Q: The target is the peptidase propeptide and YPEB domain-containing protein from Thorsellia, or possibly one domain of it: MKTQFFPMLLVASLSILLPNTEVFAKKSEQEMVRDAVRRGEILPLKQILELVNAEFDGDIIEIELDEDDDEWVYEIKVLTPQNRILEIEIDARKGRILDVDHK

The starting binder is an antibody Fv with a heavy chain (HC) and a light chain (LC): VH: QVQLQESGPGLVKPSETLSLTCSISGVSVSSLTWSWIRQSPGKGLEWIGYIDKSGYTIYNPSLKSRLTISVDTSKNQFSLKITSVTAADTAVYYCASEDEERDYAFDYWGQGTPVTVSS VL: EIVLTQSPATLSVSPGGRASLSCRASQSVLDFLSWYQQKPGQAPRLVIYGASNRATDISPRFSGSRSGTDFNLTISRMQSGDFAVYFCQQNLGLTYTFGQGTKLEIK

Folding the sequences together gives this model.
Amino acid sequence: MKTQFFPMLLVASLSILLPNTEVFAKKSEQEMVRDAVRRGEILPLKQILELVNAEFDGDIIEIELDEDDDEWVYEIKVLTPQNRILEIEIDARKGRILDVDHK
Amino acid sequence: QVQLQESGPGLVKPSETLSLTCSISGVSVSSLTWSWIRQSPGKGLEWIGYIDKSGYTIYNPSLKSRLTISVDTSKNQFSLKITSVTAADTAVYYCASEDEERDYAFDYWGQGTPVTVSS
Amino acid sequence: EIVLTQSPATLSVSPGGRASLSCRASQSVLDFLSWYQQKPGQAPRLVIYGASNRATDISPRFSGSRSGTDFNLTISRMQSGDFAVYFCQQNLGLTYTFGQGTKLEIK
């Protein structure tokens, strides 16, 4: 069975409320991500979620993986118990927090 | 050229708070990520935590409840506080900076300052 | 917590000889493994980063390698300044750990 990475569902974004625009992500981009994970060039999503859950209190409501200048970055939104949103950027290669923005 | 220098009391009584300061020269304290690392015969080298350019802190989970790392931009310094110290906190304390071009390895280190926790 | 196990605890090598130091990670750290040299009374000094890249001004006699979770530091043609304690350190993810060190001493 082939792994299906086509849809990146954004739980808290406007695109989640629209007809599945996130499911139209290019297949070559999804293949590149799978290949990068298999080669050990980026961390699997499960490991990134473990890092976020260990450091931050709250519920992960949005996950996005973007490529910028040949570097993969996870953008993660966490809804805190105080009903605020943290926007977290994590380097996908090493799992380092690059930015934490309080909304 | 970046230089780091630790300072603080060399002797701290059990149950009290250990407070150390790292003075930075050659760059702004706001321009890099800074770590505290300690070394003891019992535990070797132990990473304590860091503070990043935005002021966000990550702490070693084993120490997290007792730690505070903070920045004083007016003095170009960052500091460490460890509350409720015991003999296990006796160590040489280093401040260090990460080097992004070296995969965030610790490329700059202070000289270290010994701290003894003793009655 | 990622545990780094260094072996041997002490390694005796004759001047001019070759040393091989081992560091094993308890789980994958990819290439996020560094090596530091520490001489008595001094802070650690970065020698290798990213498993195999030499830090600035480090002699090509120093070489790092990775095989899965096993990492090695090799020093050829040992000189007097190479006898020190060596630590490996992983910096994968949010929290970092060090190995317990290998003391490299004159045989």

How does it sit on the target?

A: Every structure and binding outcome here comes from computation, and none from measurement. Numbering runs sequentially along each chain, and residues without an HC or LC label belong to the target.

The Fv covers a target loop carrying R93 and K94, the strand from G95 to V100, and a helix carrying L51 and E55. R96 forms a salt bridge with HC E98 and hydrogen bonds with HC T33 and LC Y96. R93 pairs with HC D103, while K94 lies against HC Y104, LC F32 and LC L92. On the helix, E55 meets HC Y56, HC I58, HC K64 and LC L94. This design is our first baseline.

Q: Good or bad for binding: LC F32I together with LC N91Y?

A: Bad, and by a wide predicted margin. In the baseline, LC F32 in CDR-L1 rests against R93 and K94, and LC N91 in CDR-L3 hydrogen-bonds to K94 through its backbone. The variant cannot be placed reliably on the target. Losing the flat ring or adding a bulky tyrosine may disturb the fit around K94, but neither swap can be blamed alone.

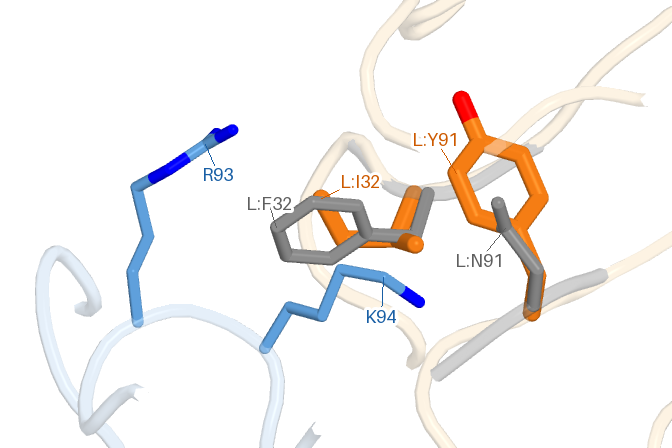
LC F32I and LC N91Y are laid onto the baseline pose near R93 and K94, with old side chains gray, new ones orange and target residues blue. Only one of the repeated predictions is pictured each time, with dashes for its possible hydrogen bonds; the text goes by what most predictions agree on, which may be fewer bonds.

Q: If we swap in HC Y56V, does the binder hold onto the target any differently?

A: Yes, it is predicted to lose hold. HC Y56 in CDR-H2 hydrogen-bonds to E55 and leans on F56 and V100. Valine touches I97 and V100 but no longer reaches E55 or F56, which probably explains the decline. Elsewhere, HC Y50 settles against R96, and HC E100 comes near E71, where the like charges may repel.

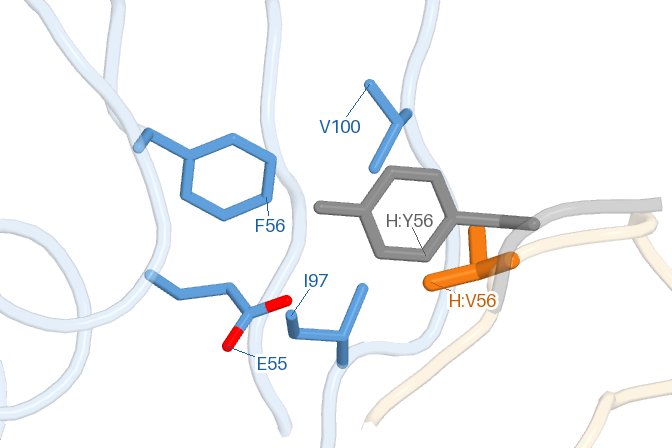
HC Y56V is shown with the target's E55, F56, I97 and V100.

Q: If HC K53R and LC D31N were adopted, would they be worth keeping?

A: No, predicted binding declines with them. Neither HC K53 in CDR-H2 nor LC D31 in CDR-L1 has a lasting contact with the target, and the variant's placement is uncertain, so the contacts don't explain this result.

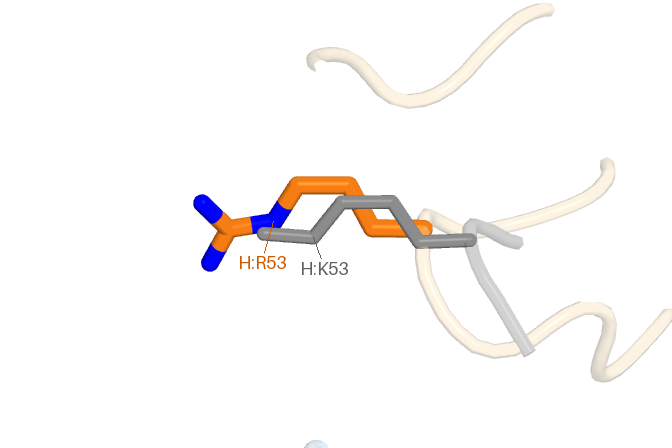
HC K53R is shown with no target residue close enough to draw.

Q: Is HC E98R good or bad for binding?

A: Very bad, according to the prediction. HC E98 in CDR-H3 forms a salt bridge with R96, and the variant has no dependable bound arrangement. Reversing the charge would put one arginine beside another, likely turning attraction into repulsion and crowding the site as well.

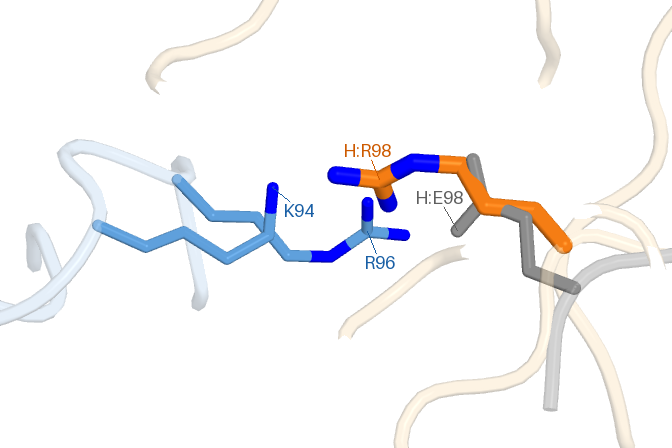
HC E98R is overlaid on the baseline pose beside the target's K94 and R96.

Q: Does the binder hold on any differently with HC I58L?

A: Yes, its modelled hold is far weaker. HC I58 in CDR-H2 sits against E55, and with leucine no clear docking emerges. The two side chains are the same size but branch at different carbons, so shape may matter here, though the old contact hardly accounts for so large a drop.

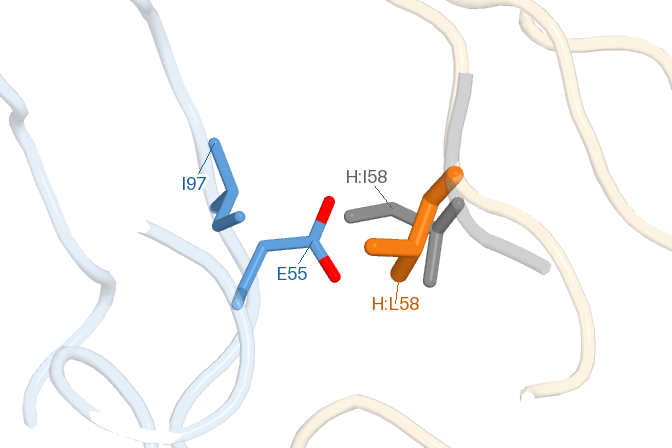
HC I58L is shown near the target's E55 and I97.

Q: Would LC L94M be worth keeping for binding purposes?

A: Not especially; predicted binding barely changes. LC L94 in CDR-L3 nestles against L51, E55, R96 and I97. Methionine keeps L51, E55 and I97 and trades R96 for I90. Meanwhile HC I58 gains contact with I97, and HC K64 loses its salt bridge to E55. This largely hydrophobic patch between helix and strand seems to accept either side chain. The baseline keeps leucine.

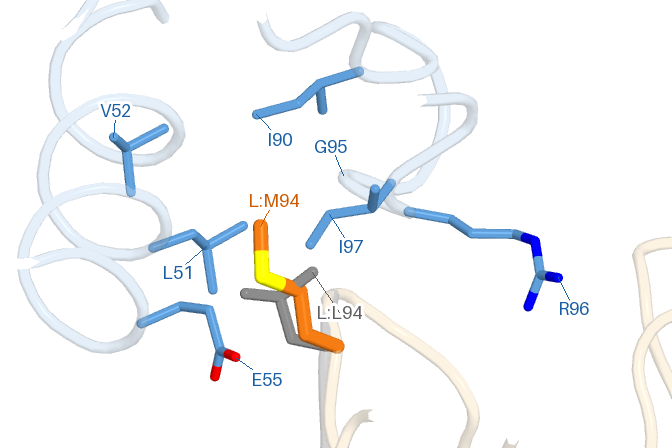
LC L94M is shown among the target's L51, V52, E55, I90, G95, R96 and I97.

Q: Good or bad: HC Y104I with LC G93D?

A: Bad, with a large computed loss. HC Y104 in CDR-H3 lies on K94 and R96, and LC G93 in CDR-L3 makes a backbone-to-backbone hydrogen bond with K94. The variant has no trustworthy placement. Glycine permits close approach and unusual backbone angles, so adding a side chain could spoil that bond, but its effect can't be separated from that of the HC swap.

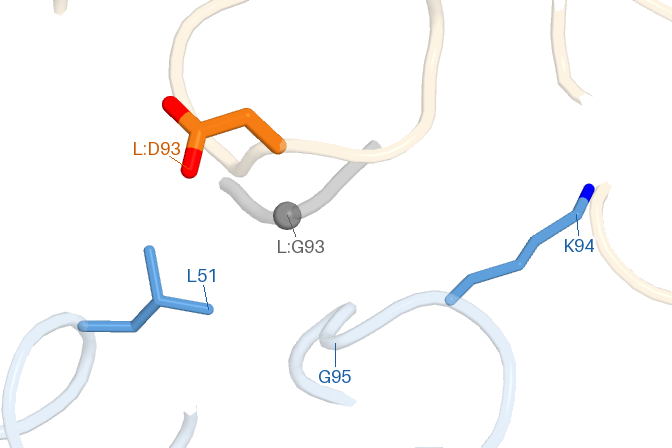
LC G93D is shown with the target's L51, K94 and G95.

Q: If we swap in LC Y96W, does the grip change?

A: Yes, it is expected to loosen greatly. LC Y96 in CDR-L3 hydrogen-bonds to R96, and the tryptophan design finds no settled position. Tryptophan is larger and lacks the hydroxyl that can accept a hydrogen bond from arginine, so an aromatic ring alone is apparently not enough.

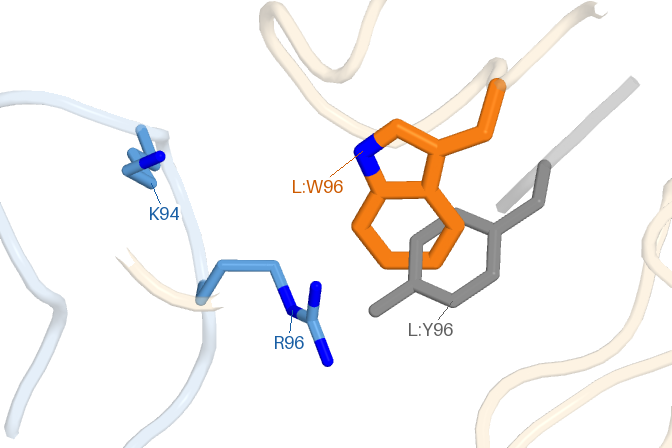
LC Y96W is shown beside the target's K94 and R96.

Q: If HC Y56R were adopted, would it be worth keeping?

A: No, predicted binding declines steeply. Arginine might seem a natural partner for E55, but no reliable complex appears to support that pairing. Taken with the valine result, this suggests the site favors tyrosine's combination of a hydroxyl for E55 and a ring for F56 and V100.

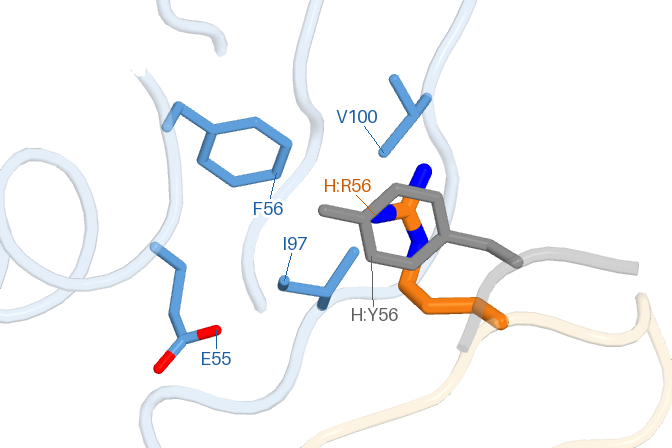
HC Y56R is shown with the target's E55, F56, I97 and V100.

Q: Is HC D52N good or bad for binding?

A: Good, in the prediction, and this design becomes the baseline. HC D52 in CDR-H2 has no persistent target contact, whereas asparagine just brushes I97 and L98. HC Y50 comes to rest on R96, while HC T33 loses its hydrogen bond to R96 and LC L94 loses contact with it too. A neutral amide is plausibly easier than a charged carboxylate to bury beside this hydrophobic stretch of strand, and it can donate hydrogen bonds to a backbone.

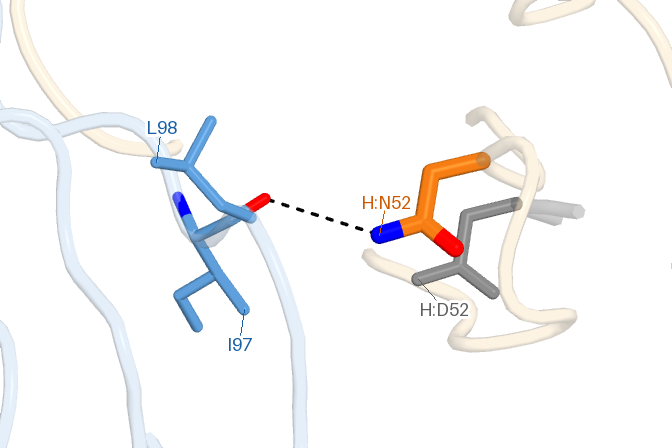
HC D52N is shown next to the target's I97 and L98.

Q: With HC Y56M and HC D103Y swapped in, does the binder hold on differently?

A: Yes, its predicted hold falls sharply. In this baseline, HC Y56 hydrogen-bonds to E55 and touches F56, I97 and V100, and HC D103 in CDR-H3 forms a salt bridge with R93. The new contacts are too uncertain to describe. Methionine lacks the hydroxyl and tyrosine lacks the charge, so either swap or both could be responsible.

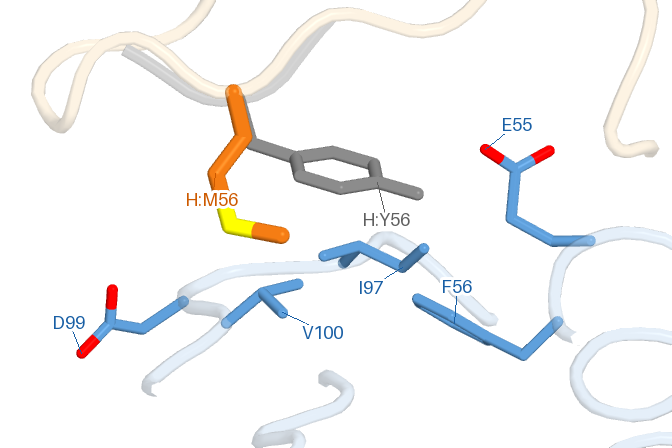
HC Y56M is laid onto the baseline pose with the target's E55, F56, I97, D99 and V100.

Q: Is LC F32Y worth adopting?

A: Not especially; computed binding stays about the same. Tyrosine rests against R93 and K94 just as phenylalanine does. The ring appears to supply the contact, with the hydroxyl adding little, and the baseline keeps phenylalanine.

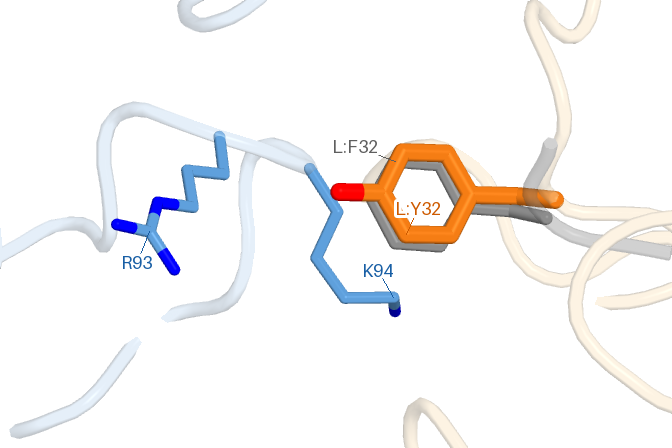
LC F32Y is shown against the target's R93 and K94.

Q: Good or bad for binding: HC E98D plus LC G93I?

A: Bad; the prediction is much poorer, with no convincing bound structure. Aspartate keeps the charge of HC E98 but is shorter and may not reach R96. Isoleucine adds bulk where LC G93 bonds to the backbone of K94. Both designs that replace this glycine fare badly, but each carries another swap, so its importance remains an inference.

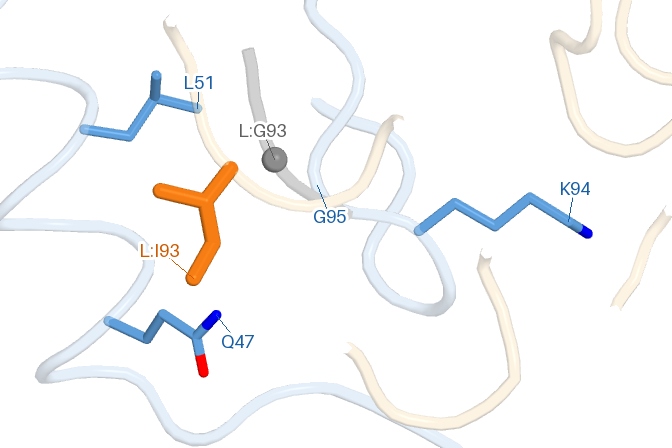
LC G93I is shown with the target's Q47, L51, K94 and G95.

Q: If we swap in HC Y104D, does the binder hold on any differently?

A: Yes, it is predicted to hold on better, and the swap joins HC D52N in the baseline. Where tyrosine only lies against K94 and R96, aspartate forms salt bridges with both and stays snug against R96. HC S54 also gains a hydrogen bond to the backbone of L98 and contact with D99, while LC N91 loses its backbone bond to K94. A negative charge likely suits this basic patch better than a ring does.

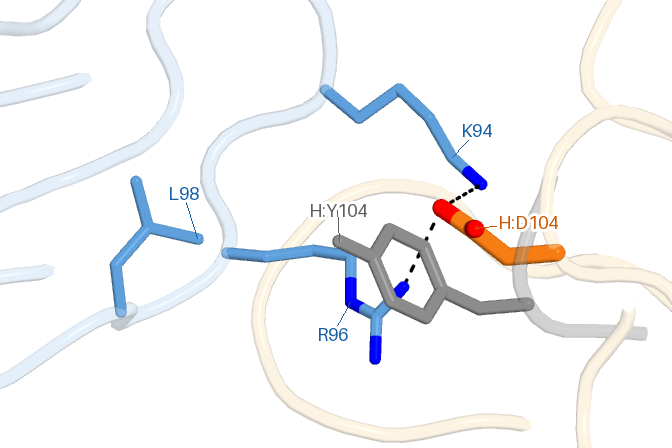
HC Y104D is shown with the target's K94, R96 and L98.

Q: If HC F106L and LC L30N were adopted, would they be worth keeping?

A: Yes, predicted binding improves, and both enter the baseline. HC position 106 in CDR-H3 has no stable target contact with either side chain. LC L30 in CDR-L1 grazes L43, and asparagine grazes G40 as well. HC D104 gains close contact with K94, but hydrogen bonds disappear between HC N52 and the L98 backbone, HC S54 and D99, and the HC D103 backbone and K94. These shifts don't clearly explain the gain, and neither swap can take the credit alone.

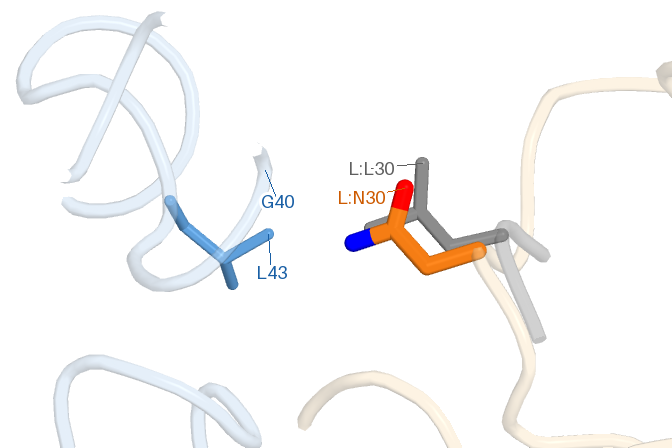
LC L30N is shown near the target's G40 and L43.

Q: Which design comes out best overall?

A: The one carrying HC D52N, HC Y104D, HC F106L and LC L30N: VH: QVQLQESGPGLVKPSETLSLTCSISGVSVSSLTWSWIRQSPGKGLEWIGYINKSGYTIYNPSLKSRLTISVDTSKNQFSLKITSVTAADTAVYYCASEDEERDDALDYWGQGTPVTVSS VL: EIVLTQSPATLSVSPGGRASLSCRASQSVNDFLSWYQQKPGQAPRLVIYGASNRATDISPRFSGSRSGTDFNLTISRMQSGDFAVYFCQQNLGLTYTFGQGTKLEIK

It is predicted to bind far better than the start, and its interface is modelled with confidence.

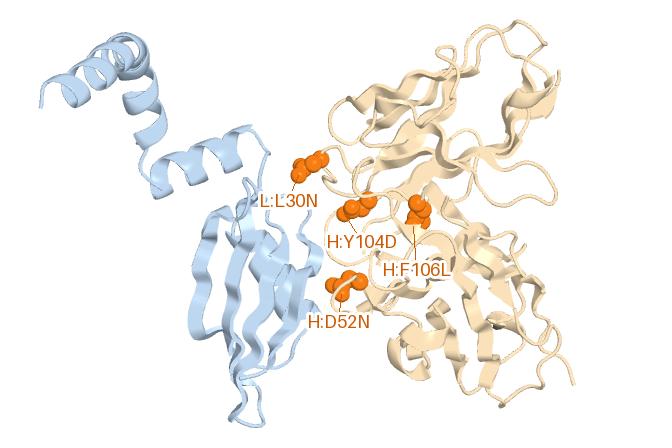
The whole final complex is shown with the target pale blue, the binder pale orange and the side chains that differ from the start as orange spheres.

Q: So what does this target want from a binder?

A: The predictions favor acidic side chains facing its basic patch: HC E98 for R96, HC D103 for R93, and HC D104 for K94 and R96. Around these, HC Y50 and LC Y96 hydrogen-bond to R96, phenylalanine or tyrosine at LC 32 covers R93 and K94, LC L92 touches L43 and K94, and LC G93 meets the K94 backbone.

Along the strand, they favor small, neutral polar residues, with HC N52 bonding to the backbone of I97 and HC S54 to that of L98. Toward the helix, they favor tyrosine at HC 56, isoleucine at HC 58 and leucine or methionine at LC 94, with HC K64 pairing with E55 in the best design.

They argue against arginine at HC 98, valine or arginine at HC 56, and, less certainly, any side chain at LC 93. Even mild-looking swaps such as HC I58L and LC Y96W carry a large predicted cost, so shape appears to matter alongside charge.